User: Which surface does this 72-residue minibinder cover on its target, a DinB-like domain-containing protein from Bacillales?

Target: MKGGFVMQDYSFVWNQYDMIRGMFLEGLSKTSEQEAEIVPAGFKNNIHWNIGHILLTQDYLLFGPAEMKCPPSYAALFSPGTKPADWQGDVPSIEELAAQLKEQHARVKEQLQTKLNDPLPKPFQLGDKGVMNTYGEMMVFTLFHEGMHIGTISALRKAIAHSNA

Starting binder: MTPEEKREALKRQKKAIKEYLEEVNPDLPKEKMKRQHEAIDNAKNYKEYVKAYGKIFMSLPESDPRRVLLGF

Advisor: It covers a largely hydrophobic stretch around the target's Tyr60, Ala75 and Ala76, extending to the loop holding Asp86, Trp87 and Gln88 and to the strand holding Phe124. All structures and binding outcomes here are computed, not measured. Each design is compared with the baseline, the best binder so far.

User: Estimate whether Leu10Glu improves, impairs or maintains binding.

Advisor: It is predicted to impair binding severely. Leu10, in the binder's first helix, only grazes the target's Gln88, yet with glutamate the binder cannot be placed reliably. So faint a contact does not explain the loss.

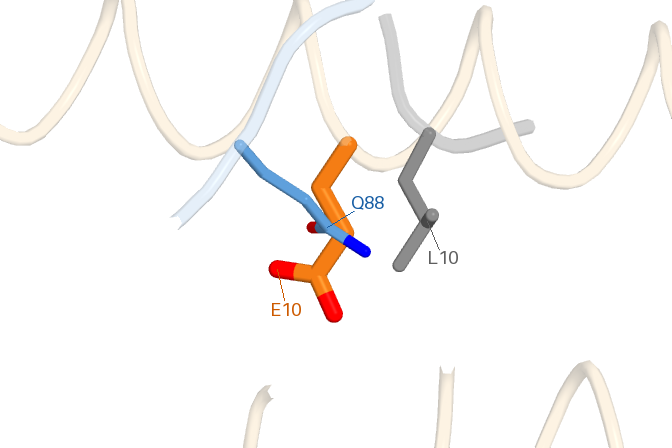
Leu10Glu near the target's Gln88, with the old side chain gray, the new one orange and target residues blue. These views use one predicted model apiece and draw its polar contacts as dashes; some don't hold up in repeat predictions, and the text doesn't count them.

User: What would you expect Phe57Ile to do to binding strength?

Advisor: Weaken it, according to the prediction. From the binder's third helix, Phe57 rests against the target's Leu56, Tyr60, Met68 and Ala75. Isoleucine keeps only Ala75, and binder Tyr53 loses its hydrogen bond to target Ser79. The shorter, branched side chain probably cannot span the patch.

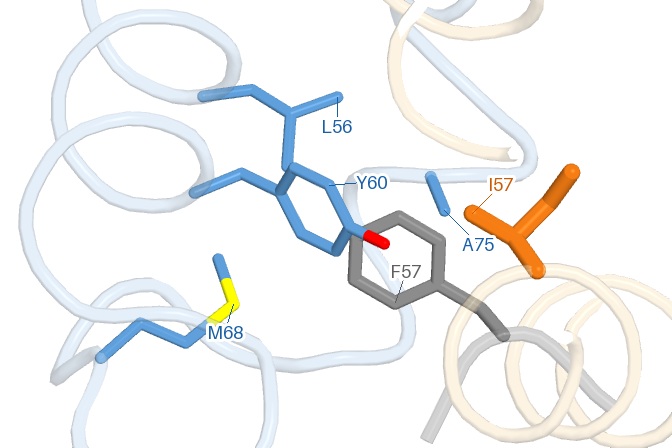
Phe57Ile with the target's Leu56, Tyr60, Met68 and Ala75.

User: Would skipping Glu62Asp mean missing a better binder?

Advisor: No, predicted binding is about the same. Glu62, in the binder's fourth helix, has no steady partner, and aspartate only brushes the target's Tyr60, Pro65 and Lys122. Binder Arg67 gains packing and a hydrogen bond with target Tyr60, without net benefit, so the baseline stays.

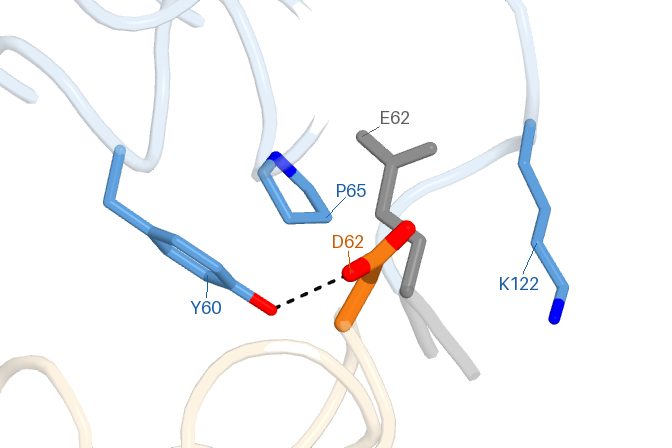
Glu62Asp near the target's Tyr60, Pro65 and Lys122, with the old binder laid onto the new pose.

User: What happens to affinity with Phe57Leu?

Advisor: Predicted affinity falls. The ring's packing against the target's Leu56, Tyr60, Met68 and Ala75 gives way to an uncertain binding mode. Since leucine is also hydrophobic, the ring's size and flat shape seem to matter.

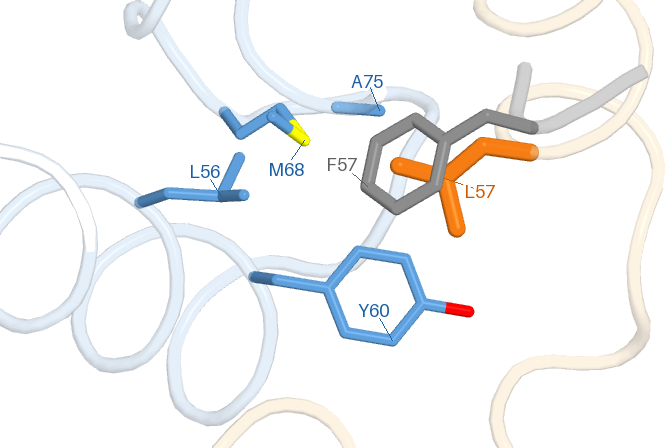
Phe57Leu with the target's Leu56, Tyr60, Met68 and Ala75.

User: Does Gln13Tyr reduce affinity?

Advisor: Yes, modelled affinity drops sharply. Gln13, in the binder's first helix, lies against the target's Asp86, while the tyrosine design finds no dependable placement. A bulky, rigid ring may fit poorly against this loop.

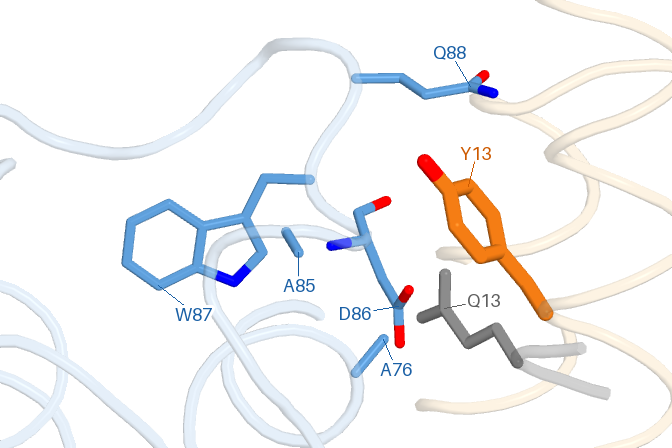
Gln13Tyr beside the target's Asp86, Trp87 and Gln88.

User: Gain, loss or no change from Phe57Asp?

Advisor: A large predicted loss, with no reliable bound arrangement. Aspartate puts a short, charged group where the ring meets the target's Leu56, Tyr60, Met68 and Ala75, and burying a charge there is probably costly.

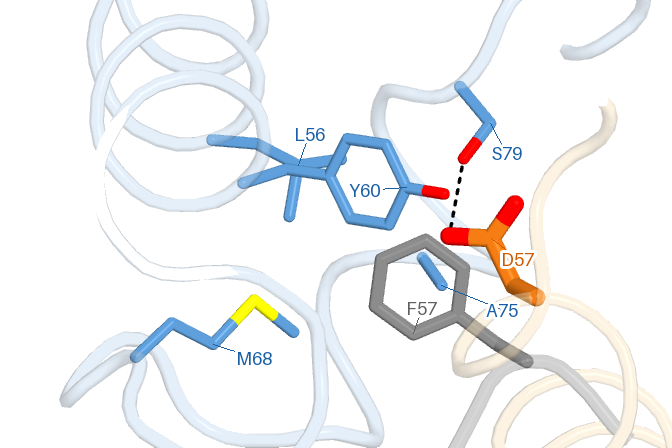
Phe57Asp with the target's Leu56, Tyr60, Met68 and Ala75.

User: Is Leu70Thr likely to improve, impair or maintain binding?

Advisor: It is expected to maintain it. Leu70, in the binder's fourth helix, leans on the target's Phe124 and Phe141, whereas threonine just skims its Trp49 and His149. The binder's Pro65 picks up contact with target Phe124, which may compensate. The substitution is not kept.

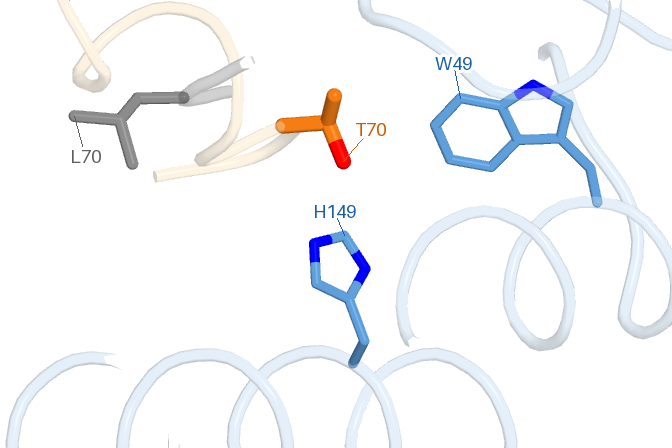
Leu70Thr near the target's Trp49 and His149, with the old binder laid onto the new pose.

User: What, if anything, would Tyr46Ala do to binding?

Advisor: It is predicted to weaken it greatly. Tyr46, in the binder's third helix, sits against the target's Trp87 and Gln88. With alanine the complex is uncertain, plausibly because a methyl group cannot reach that loop.

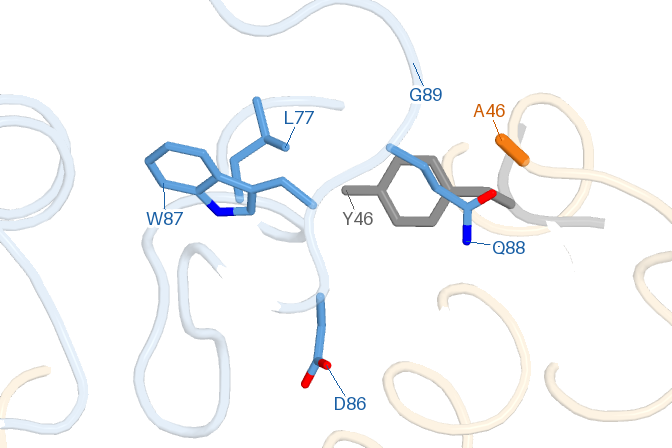
Tyr46Ala facing the target's Leu77, Trp87 and Gln88.

User: If I leave out Phe57Gln, do I miss a better binder?

Advisor: No, computed binding declines steeply, and no convincing pose remains. Glutamine is neutral but polar, and apparently cannot replace the ring against the target's Leu56, Tyr60, Met68 and Ala75. Both polar replacements fare worse than the hydrophobic ones.

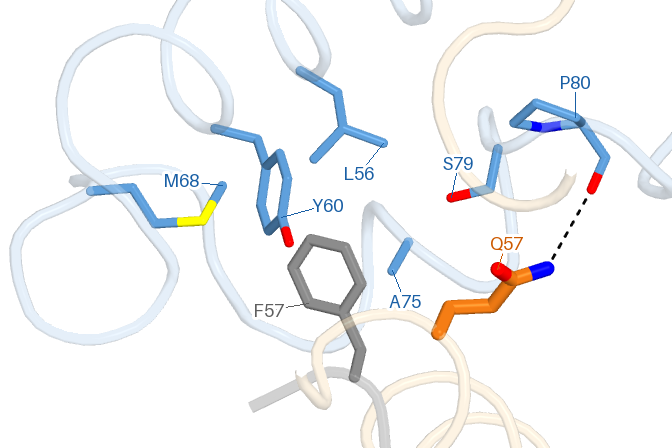
Phe57Gln with the target's Leu56, Tyr60, Met68 and Ala75.

User: What happens to affinity when Pro65Gln is introduced into the binder?

Advisor: Predicted affinity rises, and this becomes the baseline. The proline, in the fourth helix, hardly reaches the target's Tyr60, while glutamine lies against it and forms a hydrogen bond. Tyrosine offers both a ring and a hydroxyl, so a longer polar side chain plausibly suits it. The pose also shifts, separating binder Tyr53 from its hydrogen bond to target Ser79, and binder Phe57 from target Leu56.

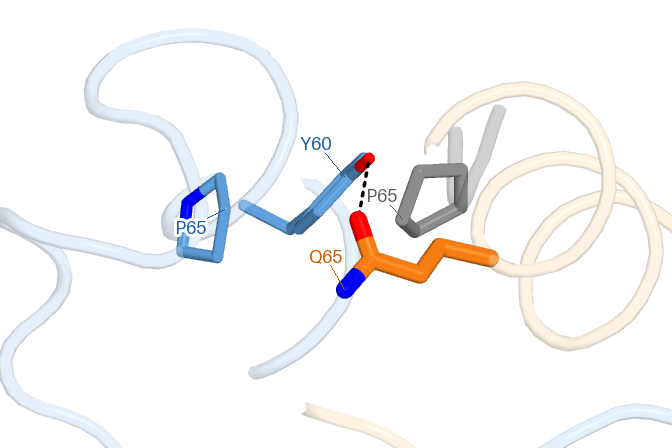
Binder Pro65Gln beside the target's Tyr60 and Pro65.

User: Do Gln13Asn, Tyr53Phe, Glu62Asp and Leu70Phe together reduce affinity?

Advisor: Yes, they reduce predicted affinity. Three keep their target partners: Asn13 meets Asp86, Phe53 in the third helix covers Ala75 and Ala76, and Asp62 grazes Tyr60 and Lys122. Binder position 70 trades the target's Phe124 for Thr57, Leu61 and His145. That is the most visible change, but no single substitution can be blamed.

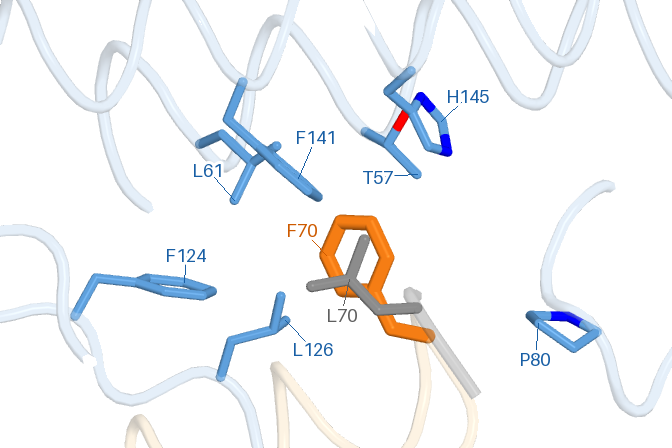
Leu70Phe among the target's Thr57, Leu61, Phe124 and His145.

User: Gain, loss or no change from Lys6Ser?

Advisor: A predicted loss. Lys6, in the binder's first helix, makes a backbone hydrogen bond with the target's Gln88 and lies along it. Serine keeps the bond but loses the packing, suggesting that lysine's long carbon chain contributes.

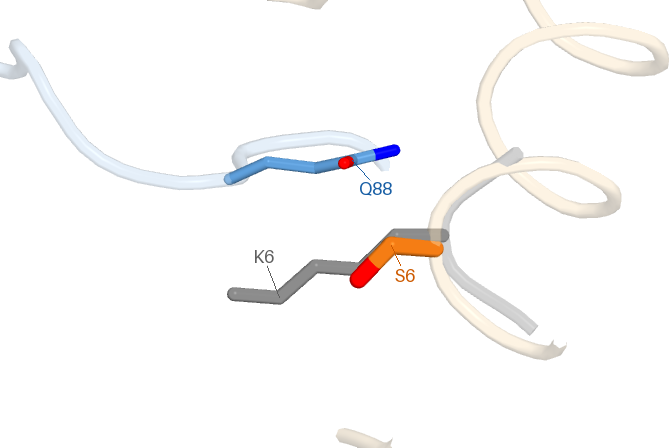
Lys6Ser beside the target's Gln88.

User: Estimate the combined effect of Ala16Ser, Met58Lys, Glu62Lys and Gln65Pro.

Advisor: They are predicted to impair binding severely, leaving the binder's position unresolved. In the baseline, binder Ala16 has no steady contact, Glu62 brushes target Tyr60 and Lys122, and third-helix Met58 rests on target Pro65 and Pro72. Putting a charge against those prolines could hurt, as could removing binder Gln65's hydrogen bond to Tyr60, but the effects cannot be separated.

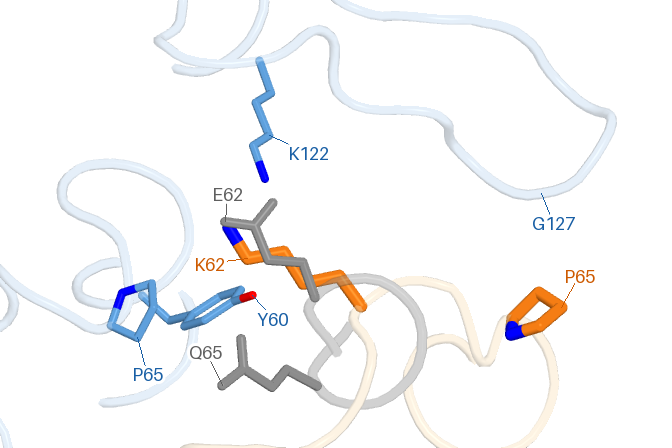
Glu62Lys and Gln65Pro near the target's Tyr60, Pro65 and Lys122, with the variant laid onto the earlier pose.

User: What would you expect Arg66Asp to do to binding strength?

Advisor: I would expect weaker binding. Arg66, in the binder's fourth helix, contacts the target's Tyr60 and Phe124. Aspartate keeps both and adds hydrogen bonding to Tyr60, while binder Phe72 gains target Gly127. The contacts do not account for the decline.

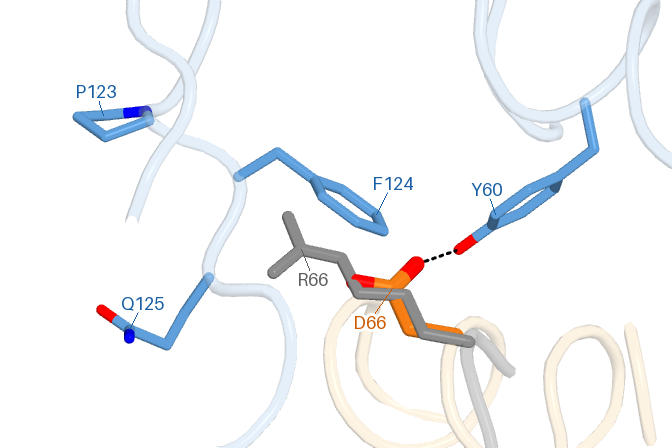
Arg66Asp with the target's Tyr60, Pro123, Phe124 and Gln125.

User: Would skipping Gly54Ala mean missing a better binder?

Advisor: Yes, it is predicted to bind far better, and it joins Pro65Gln in the baseline. Gly54, in the binder's third helix, scarcely meets the target's Pro72 and Ser73, while alanine nestles against Pro72. Elsewhere, binder Arg12 gains a salt bridge with target Asp86, and binder Ile17 and Leu70 reach target Gly81 and Phe141, respectively. The methyl group probably fills a small gap and may also steady the helix.

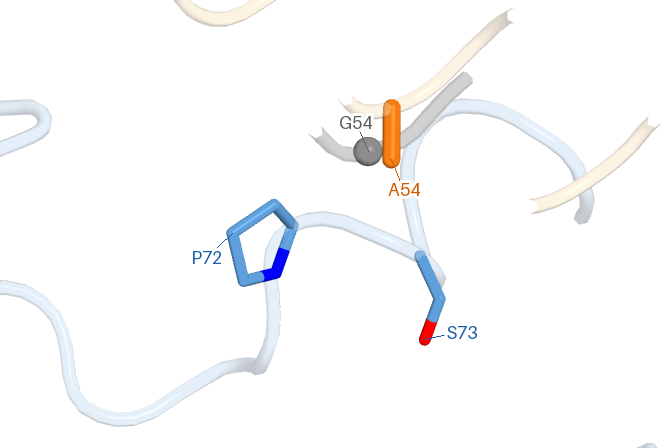
Gly54Ala beside the target's Pro72 and Ser73.

User: What happens to affinity with Lys6Leu, Leu10Val, Met58Ser and Arg66Leu together?

Advisor: Modelled affinity falls sharply, with no trustworthy pose. In the baseline, binder Lys6 holds target Gln88, which Leu10 grazes, and binder Met58 covers target Pro65 and Pro72. Binder Arg66 lies on target Phe124 and hydrogen bonds to the backbone of Pro123 and Gln125. Leucine's side chain cannot make those bonds and serine offers little packing, though each substitution's share is unknown.

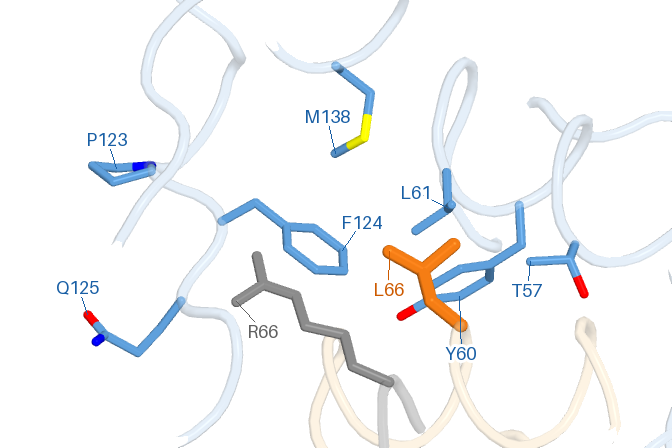
Arg66Leu near the target's Pro123, Phe124 and Gln125, with the variant laid onto the earlier pose.

User: Does Gln13Met reduce affinity?

Advisor: Yes, predicted affinity is much lower. Methionine rests against the target's Asp86 just as glutamine does, so the contacts leave the drop unexplained.

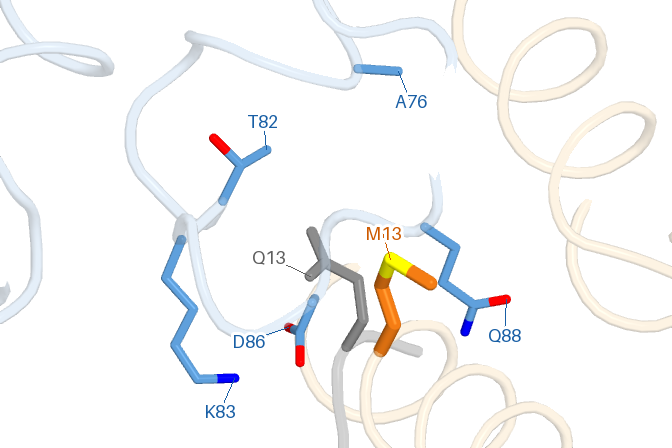
Gln13Met near the target's Thr82, Lys83 and Asp86.

User: Gain, loss or no change from Gln13Met, Ala16Arg, Tyr46Phe and Pro61Ser together?

Advisor: A predicted gain, and all four enter the baseline. Ala16, in the binder's first helix, only skims the target's Gly81. Arginine hydrogen bonds to that backbone, forms a salt bridge with target Asp86 and lies against target Lys83 despite their like charges. Binder Met13 still meets Asp86, Phe46 keeps the target's Leu77, Trp87 and Gln88, and loop position 61 has no steady contact either way. Binder Tyr20 gains a hydrogen bond to the backbone of target Pro80, while binder Arg12 loses its salt bridge and Ile17 loses its Gly81 contact.

Arg16 is a plausible contributor, but no design isolates it. The set improves even though Gln13Met alone is harmful.

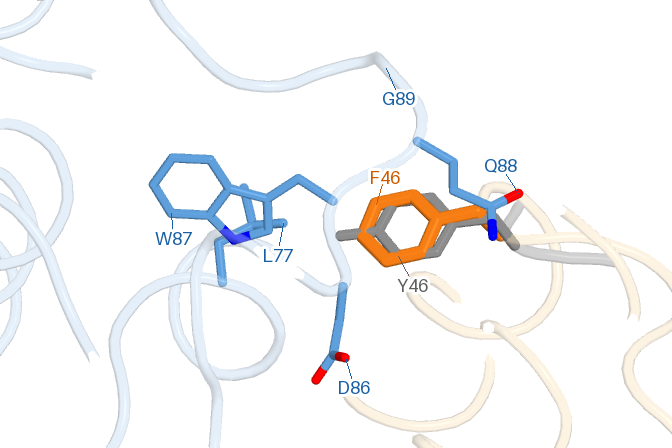
Tyr46Phe facing the target's Leu77, Trp87 and Gln88.

User: Estimate whether Phe57Asp improves, impairs or maintains binding on this baseline.

Advisor: It is predicted to impair it severely. Binder Phe57 here rests on the target's Tyr60 and Ala75, and aspartate again leaves no credible placement. The added contacts elsewhere apparently cannot offset a charge at this spot.

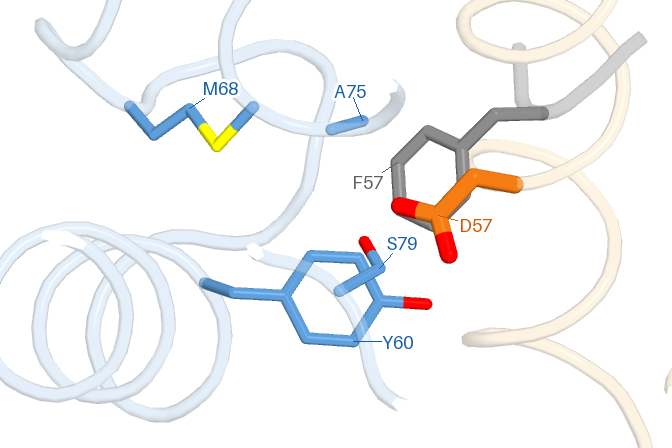
Phe57Asp with the target's Tyr60, Met68, Ala75 and Ser79.

User: Which design is best overall?

Advisor: The one carrying Gln13Met, Ala16Arg, Tyr46Phe, Gly54Ala, Pro61Ser and Pro65Gln. It is predicted to bind far better than the starting binder, with a confidently modelled interface.

Its sequence: MTPEEKREALKRMKKRIKEYLEEVNPDLPKEKMKRQHEAIDNAKNFKEYVKAYAKIFMSLSESDQRRVLLGF

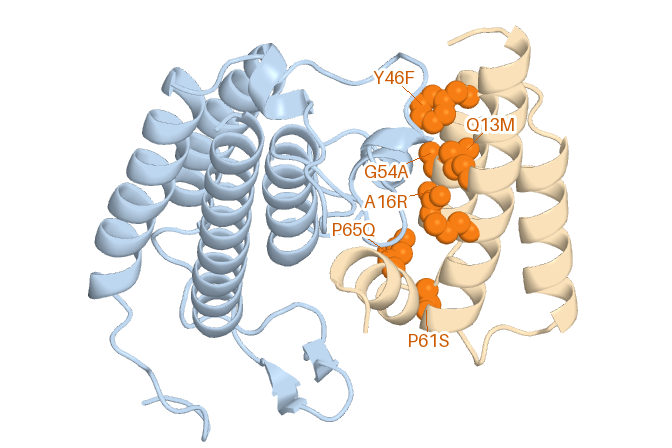
The final complex, with the target pale blue, the binder pale orange and side chains that differ from the start as orange spheres.

User: What does this target want from a binder?

Advisor: The predictions favor a hydrophobic face on the binder's third helix. That means phenylalanine at 57 against target Tyr60 and Ala75, alanine at 54 against target Pro72, and an aromatic ring at 46 against target Leu77, Trp87 and Gln88. Binder Met58 covers the target's Pro65 and Pro72, though it is never changed alone.

Around that face, they favor long polar side chains: glutamine at 65 to hydrogen bond with target Tyr60, lysine at 6 along target Gln88, and arginine at 66 by target Phe124. Arginine at 16 near target Asp86 is supported only as part of a combination.

They disfavor smaller and especially polar residues at 57, alanine at 46, serine at 6, acidic residues at 10 or 66, and tyrosine or methionine as lone substitutions at 13. Positions 62 and 70 tolerate the single changes tried, and extra hydrogen bonds do not by themselves ensure better predicted binding.